Student: The target is a bacterial toxin of the death-on-curing family, from a type II toxin-antitoxin system. What is its site like?

The target sequence: MTYTYLTVEQVLEIHSDQIKQTGGSPGIIAMGALESALARPRLGYYHSLIEEATAFLESLATNHPFLDGNKRVAFLATDLFLRLNGFSINCDADEANRFIRNILEDRQDRFDRVRNWLKAHVVPTPS

The starting design, a 65-residue minibinder: SEKIKEFQIKVLKSLLKILRKMMEKEKKKLGKEKFTSSEIYKDYFKIRKEYRKLLEFKKLLKEYQ

Predicted structure:
């Protein structure tokens, strides 16, 4: 099955919106880092929508493509990716904030921790 | 669950703003008839429907407080 993926332009729009809402410096540190994050889910190493979303979220958060807002963009872009494929992240703001803060704090088993969090919070969207 | 719905309203509001901008670009490329059959058009209205349901739920809660 082929999923619907985000484009570079869509992630840039998410970043622009988040900077406008919450402040911080606009700017891209490394376009290649953004392109790499978008490419990672498609490399053929992942076997489910959740694993592809994990790779996408982890890469956006850790590749640091933007001057500011990388973690918030990673969360929102991943939620949009999931919604384009019939799912969404079901959590409250406190849960999201704790997850966002913790993505980079502990390197041990990061992929598995992100995957397990998404598995616990991703649900089908209502039709 | 109320906190979840409040967060979802905020998220969906941002996503709808982003999707509206991207849909305007897609409509220009495809023309009106091809655009209304496109996946981004369908996805936008699914997300908009979810957002509207959450706003209606919020109104009902306001009446009881």

Tutor: The site is mostly helical, with loops and a little strand, and mixes hydrophobic and charged side chains. All structures and outcomes here come from computation, not from experiment.

Student: What does the first round, p.Asp43Leu in the binder, do?

Tutor: Computed binding goes down sharply, so the starting design remains the current lead. Asp43, on binder helix 3, rests against target Leu84. Leucine might seem a natural partner there, yet the variant cannot be placed reliably on the target, and the contacts don't explain why.

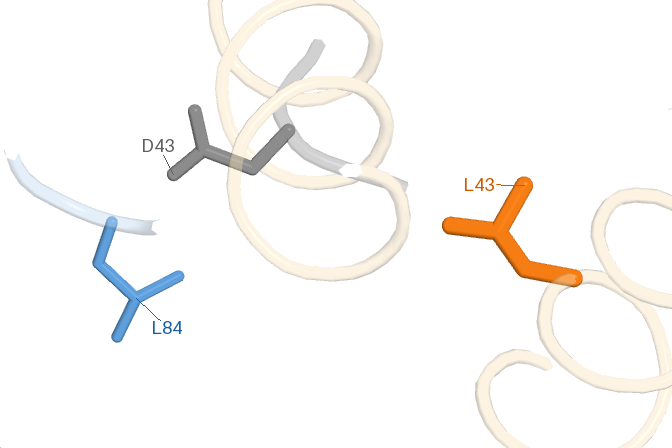
Binder p.Asp43Leu beside target Leu84, overlaid on the earlier pose, with the old side chain gray, the new one orange and the target blue. Dashes in these pictures mark polar contacts in a single prediction; only those that persist from model to model count as bonds in the text.

Student: What about p.Leu12Ile with p.Ile18Leu?

Tutor: That is a much poorer predicted binder. On binder helix 1, position 12 still touches target Arg83, but position 18 loses target Asp17, and binder Leu15 loses target Leu76. Both substitutions preserve hydrophobicity, so side-chain shape probably matters.

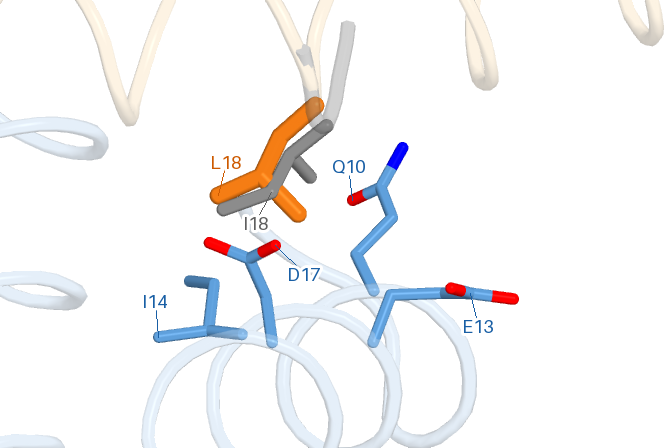
Binder p.Ile18Leu with target Gln10, Glu13, Ile14 and Asp17.

Student: And p.Lys3Met, p.Phe7Tyr, p.Leu12Phe and p.Leu15Lys together?

Tutor: They are computed to be highly unfavorable, leaving no trustworthy complex. Binder Phe7 normally nestles among target Phe75, Ala93 and Ala96, while Leu15 meets target Leu76 and Leu80. A hydroxyl or a charge may be costly in those nonpolar surroundings, though no single substitution can be blamed.

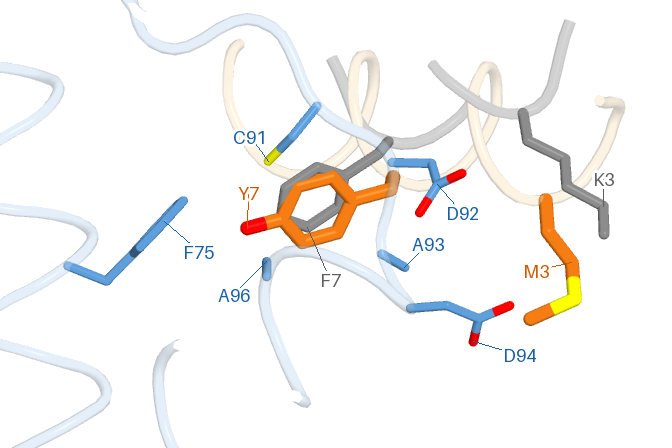
Binder p.Phe7Tyr and p.Lys3Met, overlaid on the earlier pose, near target Phe75, Asp92 and Ala96.

Student: How does p.Ser14Tyr with p.Met22Lys fare?

Tutor: It is expected to be a far weaker binder. Position 14 trades its hydrogen bond to target Gln21 for bonds to Asp17 and Gln18, while position 22 leaves target Gln10. The binder shifts, and its Phe7 loses target Cys91, Asp92 and Ala96. The new contacts may not repay that displacement.

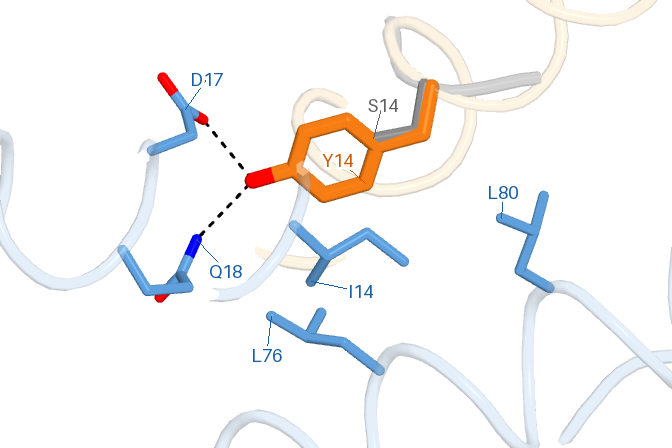
Binder p.Ser14Tyr near target Ile14, Asp17 and Gln18, with the old binder overlaid on the new pose.

Student: What comes of p.Gln8Arg and p.Ile18Phe?

Tutor: Computed binding goes down. Binder Gln8 hydrogen-bonds to target Arg83 and the backbone of Ile89; arginine gives up those bonds and puts a positive charge beside Arg83. Phe18 reaches more of the target, including Gln10 and Leu80, so position 8 is the likelier cause, though it isn't tested alone.

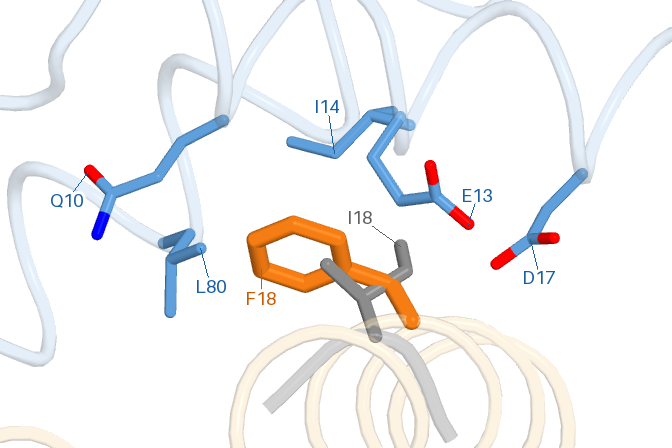
Binder p.Ile18Phe among target Gln10, Glu13, Ile14, Asp17 and Leu80.

Student: And p.Lys17Arg?

Tutor: This is a better predicted binder and becomes the current lead. Arginine keeps the salt bridge to target Asp17 and also lies against Asp17 and Gln21, plausibly because its broad guanidinium group offers more surface. Binder Met22 gains target Glu13 and Ile14, and binder Lys29 pairs with target Glu9, although some contacts go, including binder Ser14's hydrogen bond.

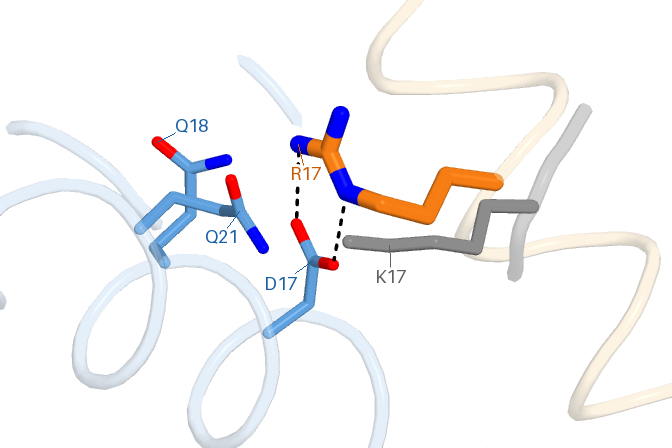
Binder p.Lys17Arg with target Asp17, Gln18 and Gln21.

Student: On that design, what do p.Ile4Glu, p.Asp43Leu, p.Ile47Val and p.Leu55Ile do?

Tutor: Computed binding goes down steeply, and the binder has no dependable placement. Its Ile4 had lain against target Cys91 and Asp92, where glutamate might be repelled. Binder positions 47 and 55 had little or no contact, but the four effects can't be separated.

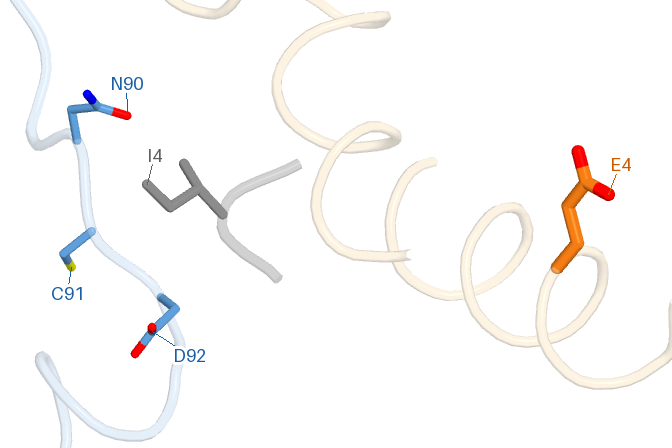
Binder p.Ile4Glu, overlaid on the earlier pose, beside target Asn90, Cys91 and Asp92.

Student: What about p.Phe35Ser with p.Asp43Leu?

Tutor: The pair is computed to be favorable, and both join the current lead. Leu43 touches target Arg83 as well as Leu84, and binder Leu15 and Glu39 gain target Arg83 and Thr4, respectively. Position 35, on binder helix 2, makes no lasting target contact either way. Since p.Asp43Leu fares badly in the earlier rounds, its value seems to depend on the rest of the binder.

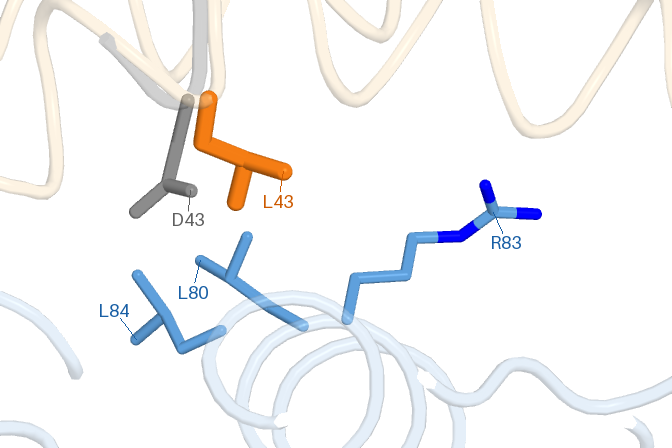
Binder p.Asp43Leu with target Leu80, Arg83 and Leu84.

Student: Then p.Leu12Phe, p.Lys25Arg, p.Glu39Asn and p.Leu43Phe?

Tutor: The result is a poorer predicted binder. Arg25 adds a salt bridge to target Glu9 and Phe12 leans on target Arg83. However, Asn39 lets go of target Thr4, and Phe43 abandons target Arg83 and Leu84 for Thr4 and Gln10. The ring may be too bulky for leucine's place.

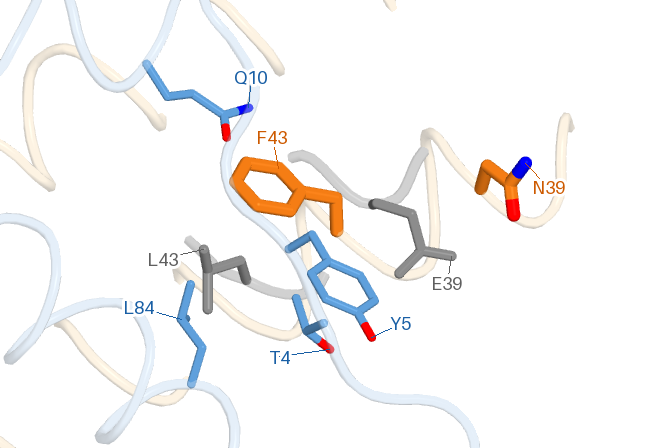
Binder p.Leu43Phe and p.Glu39Asn near target Thr4, Gln10 and Leu84, with the old binder overlaid on the new pose.

Student: How about p.Met22Lys, p.Lys29Arg, p.Tyr41Phe and p.Arg48Glu?

Tutor: That is expected to be a much weaker binder, with no credible arrangement on the target. Of these positions, only Met22 has steady contacts in the current lead, with target Gln10, Glu13 and Ile14. Both rounds containing Lys22 go badly, hinting that a nonpolar chain suits it, but the other substitutions could disturb the binder's fold.

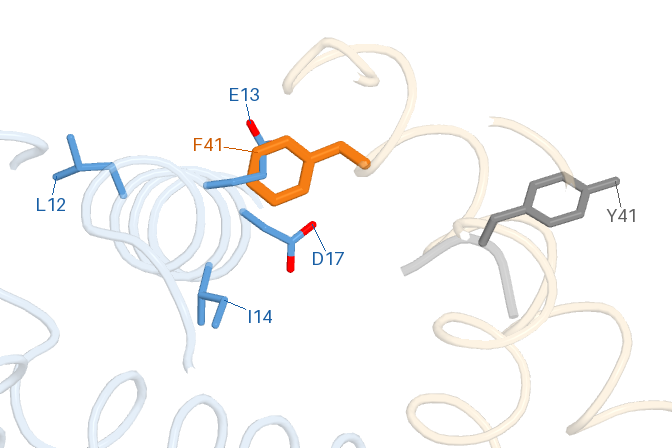
Binder p.Tyr41Phe, overlaid on the earlier pose, with target Leu12, Glu13, Ile14 and Asp17.

Student: What follows from p.Ile4Leu, p.Leu15Gly, p.Ile18Glu and p.Lys25Gly?

Tutor: They are computed to be very unfavorable, and the complex is too uncertain to read. The glycines remove side chains that cover target Leu76 and Leu80 and pair with target Glu13, and glycine tends to destabilize helices. Binder Glu18 would also face the acidic target Asp17. Any of these could contribute.

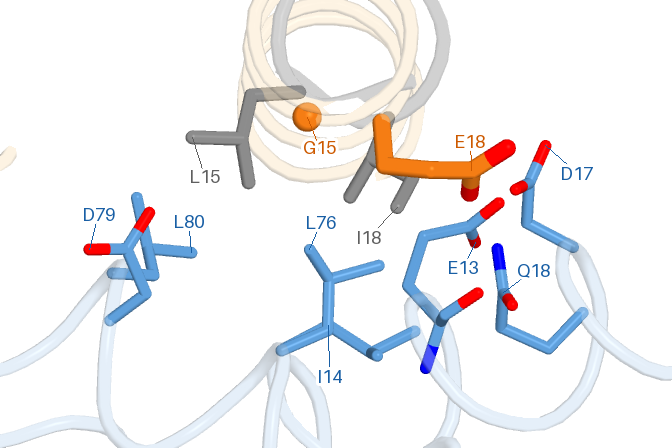
Binder p.Ile18Glu and p.Leu15Gly, overlaid on the earlier pose, near target Ile14, Asp17, Leu76 and Leu80.

Student: And p.Arg17Ile with p.Ile40Asp?

Tutor: Computed binding goes down a long way. Ile17 only grazes target Asp17, without the salt bridge, and Asp40 loses isoleucine's faint contact with target Gln10 and Leu84. Binder Glu39 and Leu43 also lose contacts. The missing charge pair is a plausible cause, which new hydrogen bonds from binder Ser14 apparently don't offset.

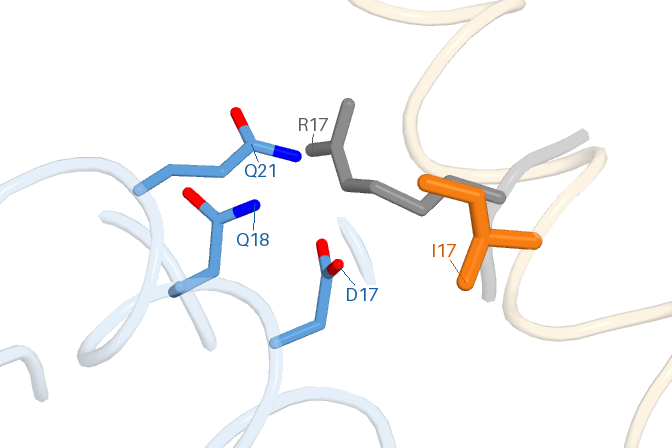
Binder p.Arg17Ile with target Asp17, Gln18 and Gln21.

Student: What do p.Phe7Val and p.Lys49Asp give?

Tutor: A poorer predicted binder. Valine reaches only target Asp92, vacating the rest of the ring's pocket, and binder Lys3 and Ile4 lose contacts with the same loop. Binder position 49 stays clear of the target, so losing the ring probably matters more.

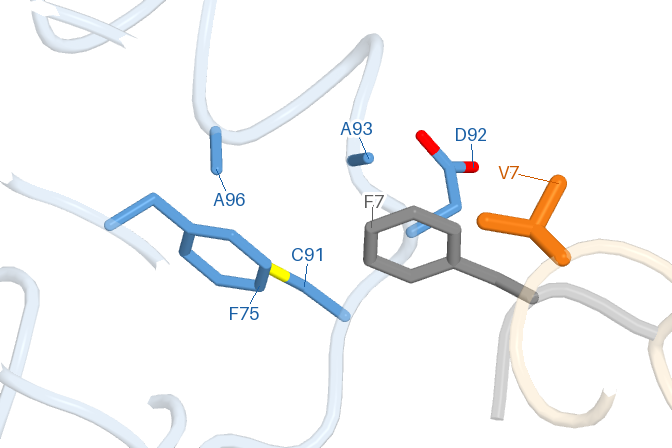
Binder p.Phe7Val with target Phe75, Cys91, Asp92, Ala93 and Ala96.

Student: What about p.Lys5Leu, p.Ser14Asp, p.Ser37Gln and p.Glu39Asp?

Tutor: Computed binding goes up, and all four enter the current lead. Asp14 hydrogen-bonds to target Gln18, which serine only brushed, and Asp39 adds a hydrogen bond to target Thr4. Binder Gln8 also gains a bond to the backbone of target Cys91. Leu5 and Gln37 make no persistent target contact, so the short carboxylates, good hydrogen-bond acceptors, are plausible but unproven contributors.

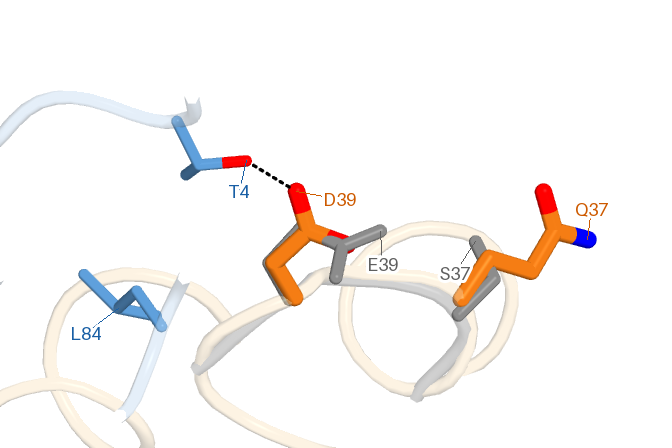
Binder p.Glu39Asp and p.Ser37Gln with target Thr4 and Leu84.

Student: How do p.Leu19Trp and p.Glu50Tyr fare?

Tutor: This variant is expected to be a far weaker binder. Both rings reach target Leu80, but position 50 gives up its salt bridge to target Arg83 and its contact with Pro126, and binder Asp39 loses target Thr4. The added bulk seems a poor exchange for those polar links.

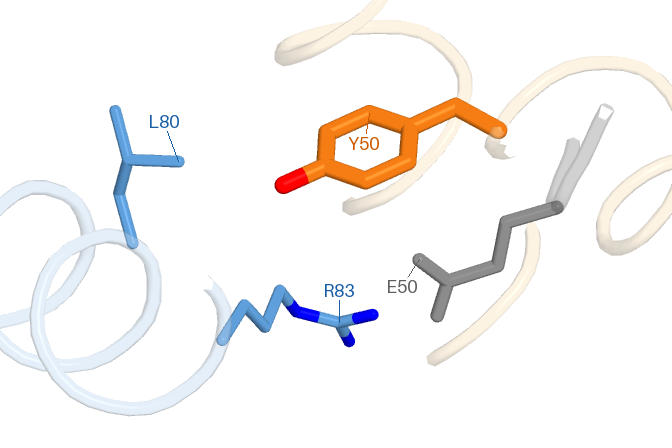
Binder p.Glu50Tyr near target Leu80 and Arg83, with the old binder overlaid on the new pose.

Student: And p.Lys46Ile?

Tutor: Computed binding is essentially unchanged, and the current lead keeps Lys46. The lysine hydrogen-bonds to target Thr125, whereas isoleucine just skims target Pro126, so that bond appears to contribute little.

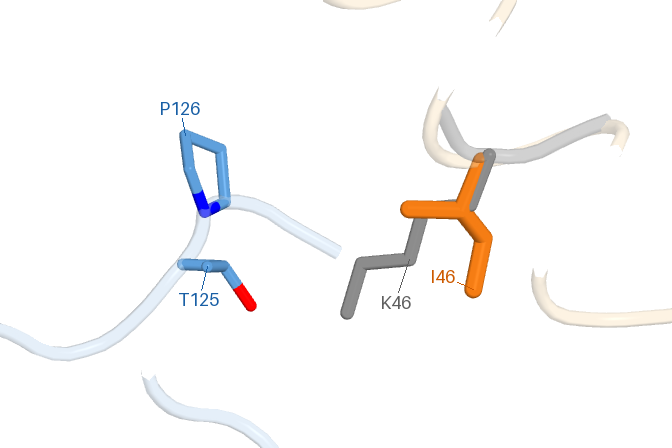
Binder p.Lys46Ile with target Thr125 and Pro126.

Student: Which design is best overall?

Tutor: The one carrying p.Lys5Leu, p.Ser14Asp, p.Lys17Arg, p.Phe35Ser, p.Ser37Gln, p.Glu39Asp and p.Asp43Leu. It is a far better predicted binder than the start, with a confidently modelled interface.

Its sequence: SEKILEFQIKVLKDLLRILRKMMEKEKKKLGKEKSTQSDIYKLYFKIRKEYRKLLEFKKLLKEYQ

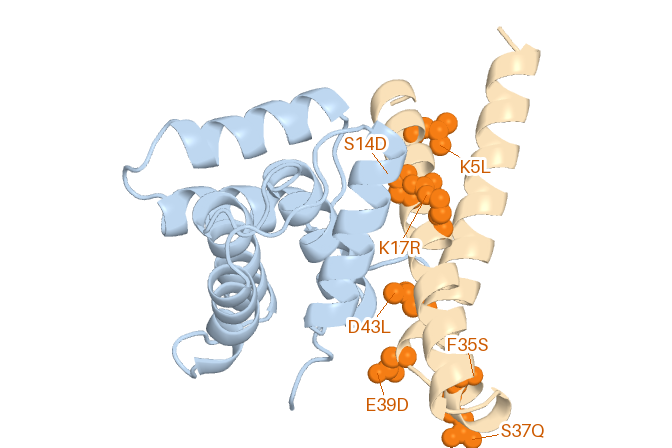
The whole final complex, with the target pale blue, the binder pale orange and side chains that differ from the start as orange spheres.

Student: So what does this target want from a binder?

Tutor: The predictions favor a nonpolar face on binder helix 1: Ile4 by target Cys91, a phenyl ring at 7 beside target Phe75, Leu15 over target Leu76 and Leu80, Ile18 against target Ile14, and Met22 by target Gln10. Around it they favor matched polar groups: Gln8 for target Arg83 and nearby backbone, Asp14 for target Gln18, arginine at 17 for target Asp17, and Lys25 for target Glu13. On binder helix 3, they favor Asp39 at target Thr4, Glu50 opposite target Arg83 and, depending on context, Leu43 against target Leu84.

Most of this evidence comes from combined substitutions, so individual preferences are inferences. With that caution, the predictions favor avoiding charges or glycine on the nonpolar face, a small side chain at 7, a positive charge beside target Arg83, and hydrophobic replacements for the salt bridges at binder positions 17 and 50.